Designing a minibinder against sulfur carrier protein ThiS

The target is sulfur carrier protein ThiS from Guyparkeria.

Target sequence: MAESTVRIELNGEPRDVPEGTTLEALVTLAGTSGKRYAIEVNGEIRPRAEHGSAVVADGDRVEIVQAIGGG

Starting binder: SPEEFFEKLAKMSPEEIAEFAEETYEEFLKRFEEFSSGEEQMKVFNLAIKAGSEELIVKLLKKLPEDSREEVLIILDHRFPGKFEERLNQ

This is the structural model for those sequences.
């Protein structure tokens, strides 16, 4: 079973994830509850429409931020 | 083209971006709206944040689709608590 992993920082914690892991997959991994969240990668905001296709790279710093209230 | 617009901005310093946007505000917003995807719009938006122009940030937010606007507001409130709430409740 061949696989590669990349190392990222997810909400301040180092994580090894399979190569090809999407931002959407990280939302699940982080235990994010609900659908009102936003994601930054390396200090840049990534829109929701891209979360299912955007793949993390080795060394990425990912922040998943949950909403405080209504939207 | 949107790609040429972004490449032009990417070569500018934060101060130059702020001045350019201020001088060409209506055209800047028009070109921002020509991007076909949130990813491209977000690239310009991230440059506006680096430029530090609160007025530009607010105006670009008003041009984003509602879903994208909510995402940006979540991040802005996280980074700059309380700074944009007042301006966006109008």
């Amino acid at each position: 079973m061949a696989e590669s992993t990349v190392r990222i920082e997810l909400n301040g914690e180092p994580r090894d994830v399979p190569e090809g892991t999407t931002l959407e997959a990280l939302v699940t991994l982080a235990g994010t509850s609900g659908k009102r969240y936003a994601i930054e990668v390396n200090g840049e905001i990534r829109p929701r429409a891209e979360h299912g296709s955007a793949v993390v790279a080795d060394g990425d710093r990912v922040e998943i931020v949950q909403a405080i209230g209504g939207g | 083209s949107p790609e040429e617009f972004f490449e032009k901005l990417a070569k500018m310093s934060p101060e130059e971006i702020a001045e350019f946007a201020e001088e060409t505000y209506e055209e800047f917003l028009k070109r921002f709206e020509e991007f076909s995807s949130g990813e491209e719009q977000m690239k310009v938006f991230n440059l506006a944040i680096k430029a530090g122009s609160e007025e530009l940030i607010v105006k670009l937010l008003k041009k984003l689709p509602e879903d994208s606007r909510e995402e940006v507001l979540i991040i802005l409130d996280h980074r700059f608590p309380g700074k944009f709430e007042e301006r966006l409740n109008q």

All structures and effects described here are computed predictions, and real binding may differ.

The first candidate makes the swaps p.Gly38Leu + p.Glu70Asn in the starting binder, where Gly38 grazes target Pro47 and Glu70 grazes target Arg36. The predicted effect is negative, so the starting binder remains the parent, meaning the best design so far. Leu38 rests against target Pro47, while Asn70 has no lasting contact. Losing an acid near an arginine may outweigh the added packing.

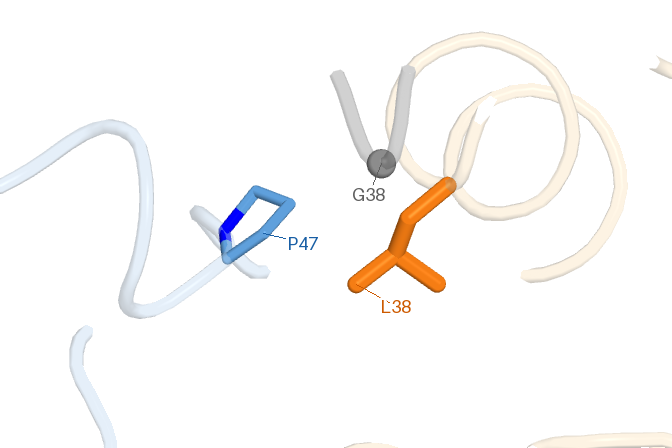
The p.Gly38Leu swap beside target Pro47, with the old side chain gray, the new one orange and the target blue. These views use one predicted model apiece and draw its polar contacts as dashes; the description keeps to bonds found in a majority of the models.

Next comes p.Glu39Val + p.Phe45Leu. Binder Glu39 lies against target Glu50, putting two negative charges together, and binder Phe45 has no steady target contact. The pair is expected to enhance affinity, and both swaps enter the parent. Val39 packs against target Pro47 and Glu50, although binder Arg79 loses a backbone hydrogen bond to target Gly43. Trading repulsion for nonpolar contact is the likely benefit, but Leu45 may also contribute.

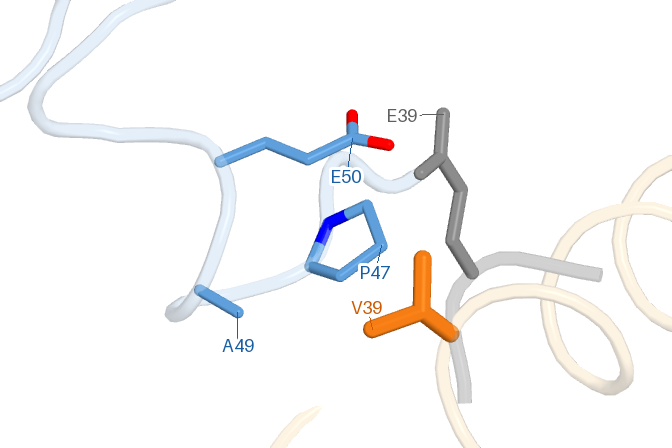
The p.Glu39Val swap near target Pro47, Ala49 and Glu50, with the old binder overlaid on the new pose.

In p.Lys50Asp + p.Glu71Asp, the outgoing lysine forms a salt bridge with target Glu44, while the glutamate touches target Pro47 and Arg48 and hydrogen-bonds to the latter's backbone. This is predicted to be damaging, and the parent stays. Asp50 loses contact. The shorter Asp71 pairs with target Arg36 and Arg48 but gives up the packing and backbone bond, which suggests that new salt bridges do not repay these losses.

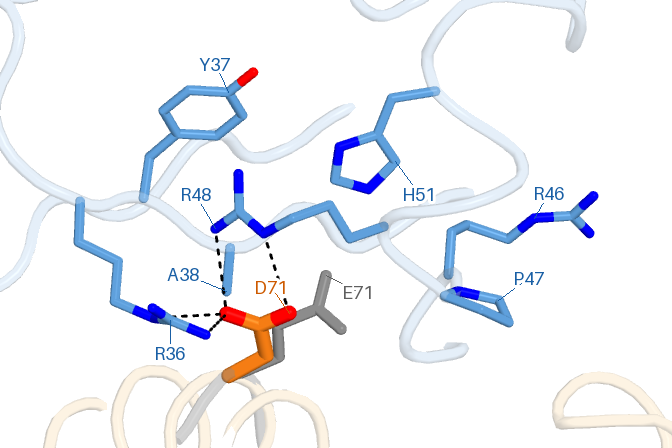
The p.Glu71Asp swap among target residues including Arg36, Pro47 and Arg48.

The candidate p.Asn46Ile + p.Ile74Phe replaces an asparagine that touches target Glu44 and hydrogen-bonds to the Ile45 backbone, and an isoleucine lying on target Arg36, Tyr37, Ala38, Val65 and Ala67. It is expected to reduce affinity sharply and is dropped. No reliable bound arrangement emerges. An isoleucine side chain cannot hydrogen-bond and phenylalanine may be too bulky, so either could be responsible.

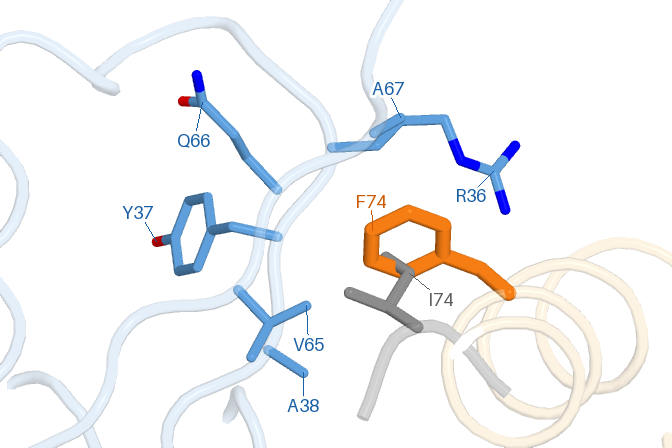
The p.Ile74Phe swap with target Tyr37, Ala38, Val65 and Ala67.

With p.Val39Lys + p.Lys50Ala, the contacts in question are valine's with target Pro47 and Glu50, and lysine's with target Glu44. The predicted effect is negative, and neither swap is kept. Lys39 touches only target Glu50, forming no salt bridge, and Ala50 reaches nothing. Placing opposite charges nearby apparently does not make up for lost packing and an established ion pair.

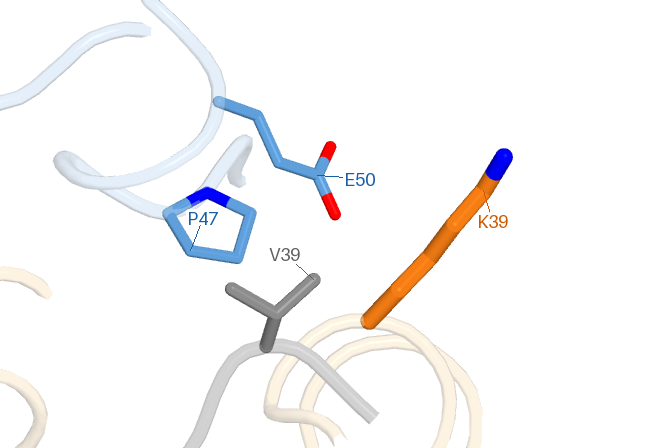
The p.Val39Lys swap by target Pro47 and Glu50, with the old binder superposed on the new pose.

The swaps p.Lys43Glu + p.Ser53Ala + p.Glu85Leu alter residues without steady target contacts. They are predicted to be tolerated, with essentially no change, and the parent is retained. Glu43 forms a salt bridge with target Arg46 but also approaches target Glu44, while binder Val39 leaves target Pro47. The gains and losses may cancel.

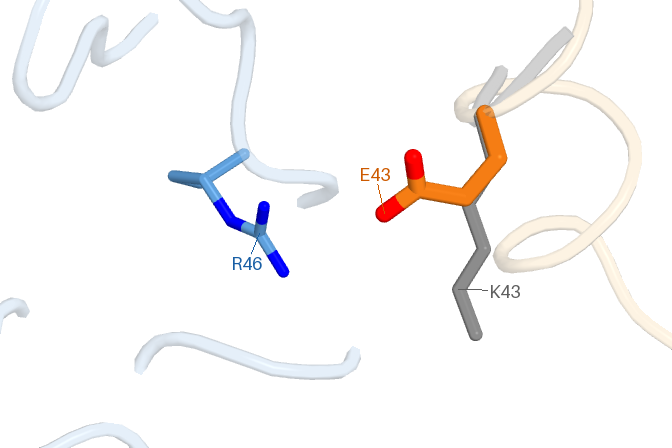
The p.Lys43Glu swap beside target Arg46.

In p.Val39Met + p.Ile74Tyr, larger residues replace the valine on target Pro47 and Glu50 and the isoleucine on the target patch around Ala38 and Val65. The predicted effect is strongly negative, so the parent stands. Met39 keeps valine's partners, whereas Tyr74 retains only target Ala67. A poorly fitting ring at binder position 74 is the likelier cause.

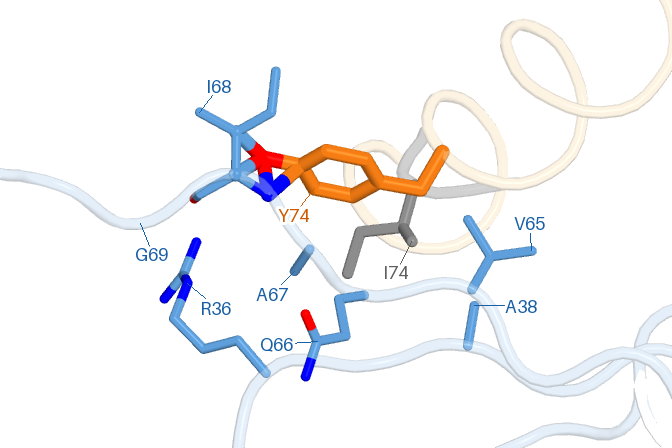
The p.Ile74Tyr swap near target Ala38, Val65 and Ala67.

The pair p.Val72Trp + p.His78Val changes residues touching target Ile45 and Val65, respectively. It is predicted to be highly damaging and is discarded. The binder shifts: Trp72 adds target Pro47 and Val78 spreads across target Arg36 to Ala38 and Val65 to Ala67, but binder Val39, Met42 and Glu71 each lose packing on target Ile45 or Pro47. Extra contacts seem of little use when they displace the original fit.

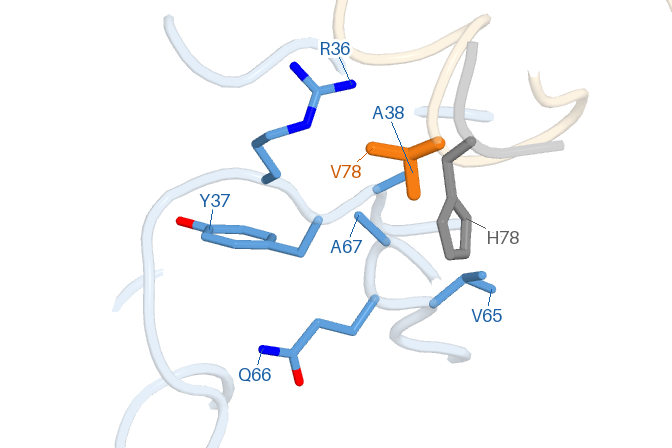
The p.His78Val swap by target Tyr37, Ala38 and Val65, with the old binder overlaid on the new pose.

For p.Ser68Leu + p.Val72Ala, the old serine has no persistent partner and the valine rests on target Ile45. The predicted effect is positive, and this candidate becomes the parent. Leu68 and Ala72 only brush target Pro47 and Ile45, respectively, while binder Arg79 regains its hydrogen bond to target Gly43. A smaller residue at 72 may let the helix settle better, though neither swap is tested alone.

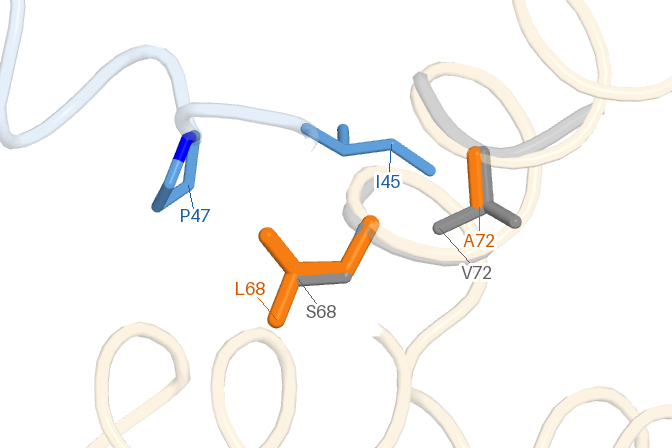
The p.Val72Ala and p.Ser68Leu swaps with target Ile45 and Pro47.

The candidate p.Ile17Val + p.Phe35Met + p.Ser36Thr changes one helix residue and two loop residues, none in steady contact with the target. It is predicted to be advantageous, and all three swaps are carried forward. The new residues make no steady contact either, so the interface contacts do not explain the gain.

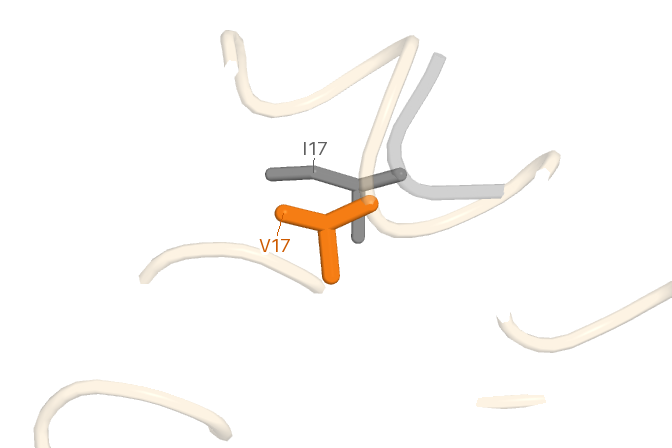
The p.Ile17Val swap, with no target residue close enough to draw.

In p.Lys50Tyr + p.Arg79His, the lysine pairs with target Glu44, and the arginine pairs with target Glu40 and bonds to the Gly43 backbone. Expected affinity is about the same, and the parent is unchanged. Tyr50 loses contact and binder Glu71 loses its salt bridge to target Arg48, but His79 packs against and hydrogen-bonds to target Glu40. That polar contact may partly compensate.

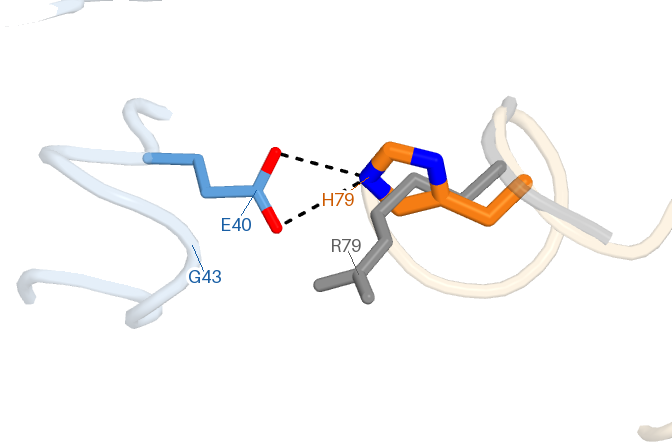
The p.Arg79His swap beside target Glu40 and Gly43.

The swaps p.Asn46Tyr + p.Glu71Trp replace side chains that hydrogen-bond to the target backbone at Ile45 and Arg48, the glutamate also pairing with that arginine's charge. A large reduction in affinity is expected, and both are rejected. The binder cannot be placed with confidence. Bulky rings probably cannot reproduce these closely fitted polar contacts.

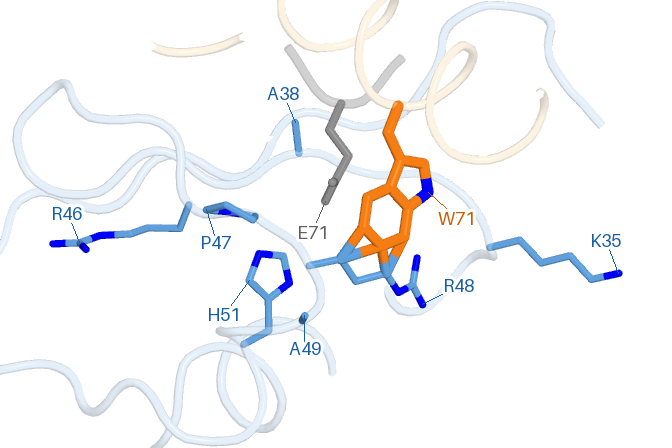
The p.Glu71Trp swap near target Arg46, Pro47 and Arg48.

Next is p.Ile75Phe + p.Arg79Lys. Binder Ile75 sits on target Ala38, Ile39, Glu40, Ile45 and Val65, and binder Arg79 holds target Glu40 and Gly43. The pair is predicted to be severely damaging and is not adopted. Phe75 touches only target Glu40 and Ile45, and Lys79 turns to target Glu63. The flat ring seems to fit less well than a branched chain, and keeping the charge at 79 does not preserve arginine's contacts.

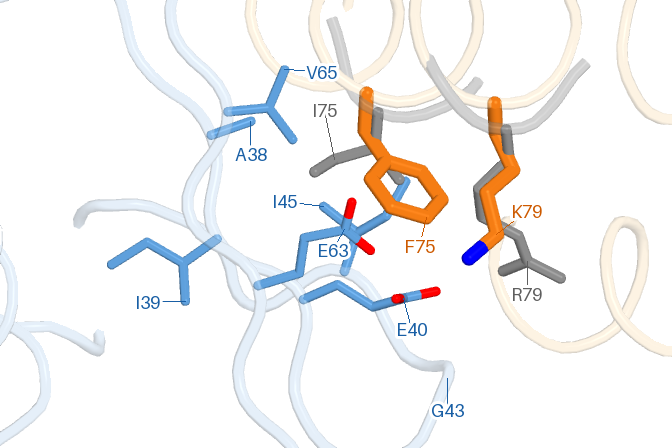
The p.Ile75Phe and p.Arg79Lys swaps among target Glu40, Ile45, Glu63 and Val65.

The candidate p.Val39Tyr + p.Met42Leu + p.Asn46Lys alters a helix face covering target Glu44, Ile45, Pro47 and Glu50. Its predicted effect is very negative, leaving the parent in place. Tyr39 lies on target Arg46 and Pro47, and Leu42 keeps methionine's partners, target Ile45 and Pro47. Lys46 bonds to the target backbone at Gly43 instead of Ile45, while binder Arg79 loses target Gly43 and binder Lys50 loses its salt bridge. This disrupted polar network is a plausible cause.

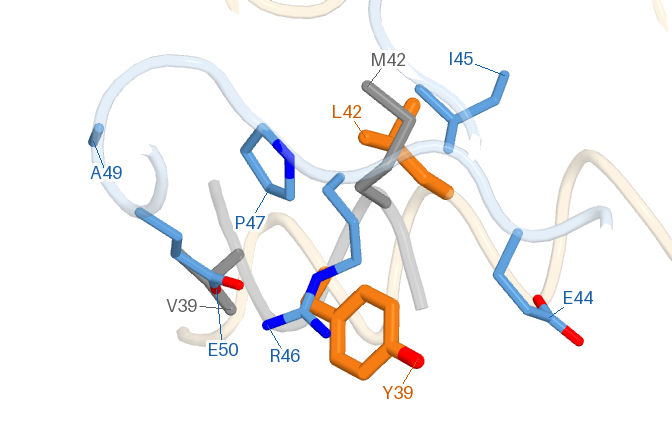
The p.Val39Tyr and p.Met42Leu swaps along target Ile45, Arg46, Pro47 and Glu50.

In p.Val39Asn + p.Glu71Asp + p.His78Arg, the old residues cover target Pro47, Arg48, Glu50 and Val65. The combination is expected to reduce affinity greatly and is set aside. Asn39 keeps only target Pro47, and Arg78 holds target Val65 while adding a salt bridge to Glu63. Asp71 again pairs with target Arg36 and Arg48 without packing or a backbone bond, suggesting that glutamate's reach matters beyond its charge.

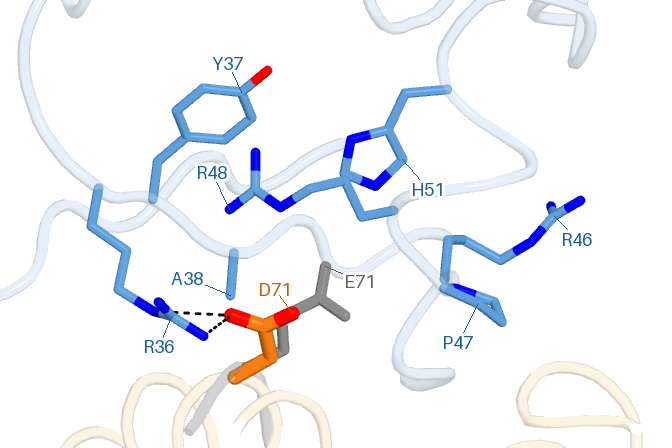
The p.Glu71Asp swap with target Arg36, Pro47 and Arg48.

With p.Glu70Tyr + p.Ile75Phe, rings replace a glutamate now paired with target Arg36 and the isoleucine on the target's strands and Ile45. The predicted effect is strongly negative, and the parent stays. Tyr70 leans on target Arg36 without a salt bridge, and Phe75 again loses target Ala38 and Ile39. The repeated loss points to a shape mismatch at 75, though the missing charge may also count.

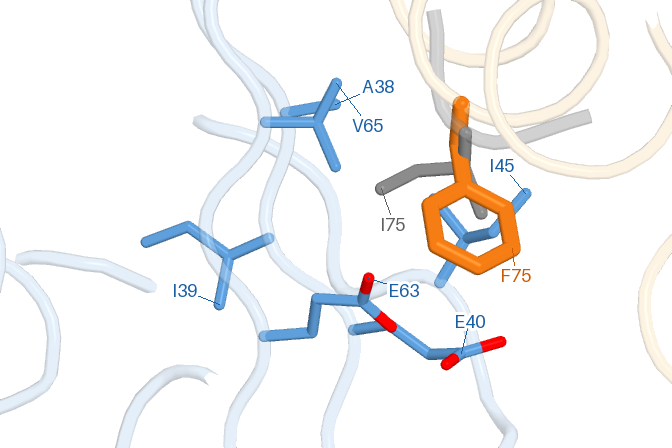
The p.Ile75Phe swap near target Ala38, Ile39, Ile45 and Val65.

The swaps p.Met42Leu + p.Glu71Asp + p.Ile75Asn change the methionine on target Ile45 and Pro47, the glutamate at target Arg48, and the isoleucine on the target's strands. They are predicted to be very damaging and are not kept. The prediction yields no dependable complex. A polar amide on a largely nonpolar patch is probably costly, as may be the shortened acid.

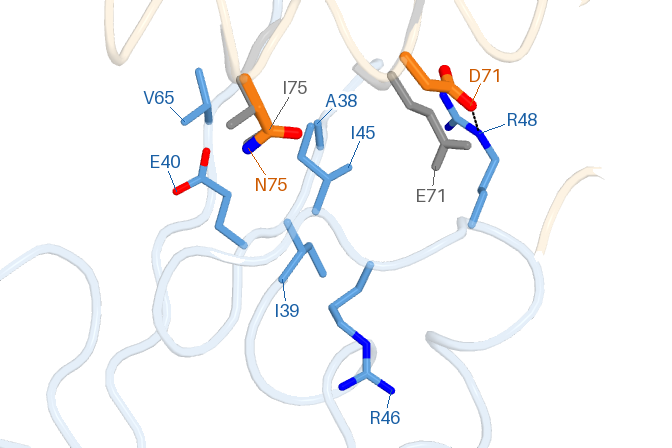
The p.Ile75Asn and p.Glu71Asp swaps with target Ala38, Ile45, Arg48 and Val65.

For p.Val39Trp + p.Ala72Val, the old valine contacts target Pro47 and Glu50, and the alanine skims target Ile45. The pair is expected to reduce affinity substantially, so the parent holds. Trp39 keeps only target Glu50. Val72 presses on target Ile45, while binder Glu71 loses its salt bridge and binder Ile75 loses target Ile39. Added bulk at either site may unsettle neighbouring contacts.

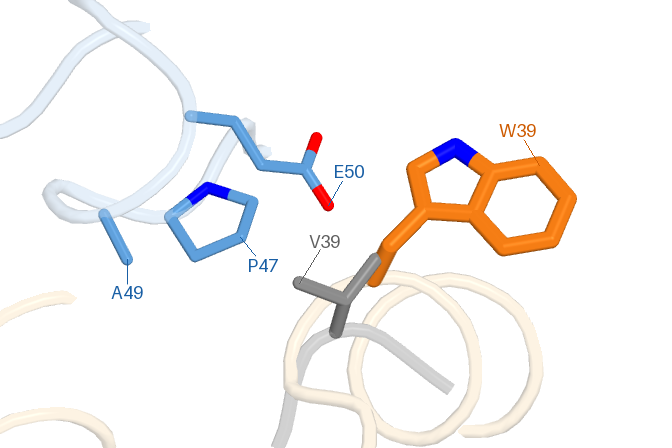
The p.Val39Trp swap beside target Pro47, Ala49 and Glu50.

In p.Ile49Val + p.Glu70Lys + p.Ala72Val, the isoleucine and alanine lightly touch target Ile45, and the glutamate pairs with target Arg36. The predicted effect is negative, and the candidate is dropped. Val49 and Lys70 have no steady contact, and Val72 only grazes target Ile45. Binder Glu71 also loses its salt bridge, and binder Arg79 its backbone bond. Reversing the charge beside target Arg36 plausibly contributes.

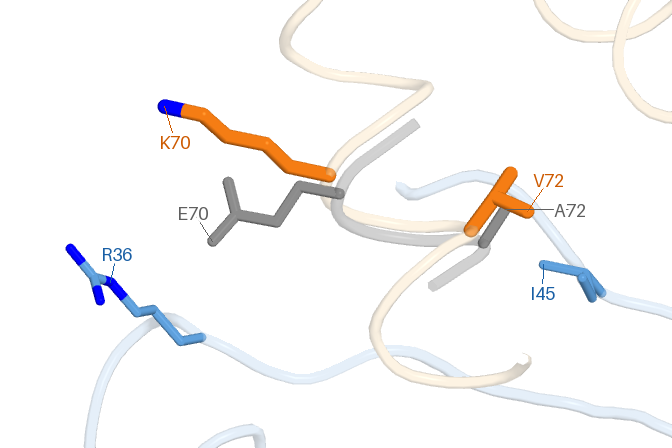
The p.Ala72Val and p.Glu70Lys swaps with target Ile45 and Arg36.

The best design overall carries p.Ile17Val + p.Phe35Met + p.Ser36Thr + p.Glu39Val + p.Phe45Leu + p.Ser68Leu + p.Val72Ala. Together these swaps are expected to enhance affinity greatly over the start, and the interface is predicted with confidence.

Final binder: SPEEFFEKLAKMSPEEVAEFAEETYEEFLKRFEEMTSGVEQMKVLNLAIKAGSEELIVKLLKKLPEDLREEALIILDHRFPGKFEERLNQ

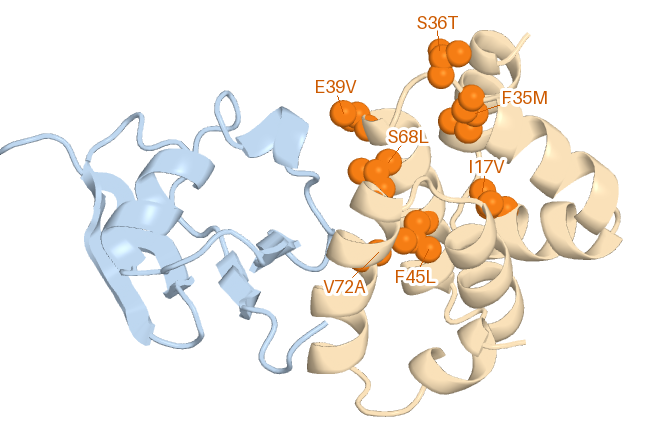
The final complex, with the target pale blue, the binder pale orange and side chains that differ from the start as orange spheres.

The predictions favor a binder whose two contact helices lay moderately sized nonpolar side chains on ThiS. Binder Val39 and Met42 cover target Pro47 and its surroundings, while binder Ile74 and Ile75, helped by His78, cover the patch around target Ala38 and Val65. Polar groups need suitable reach: binder Asn46 and Glu71 hydrogen-bond to the target backbone at Ile45 and Arg48. Binder Glu70, Lys50 and Arg79 complement target Arg36, Glu44 and Glu40, although tyrosine at 50 with histidine at 79 is tolerated.

The predictions also lean toward a small residue at binder position 72 and against an acid at 39. They disfavor aromatic rings at 39, 74 or 75, replacing Asn46, shortening Glu71 and removing the acid at 70. Because every candidate combines swaps, these preferences are inferences, firmest where a pattern recurs.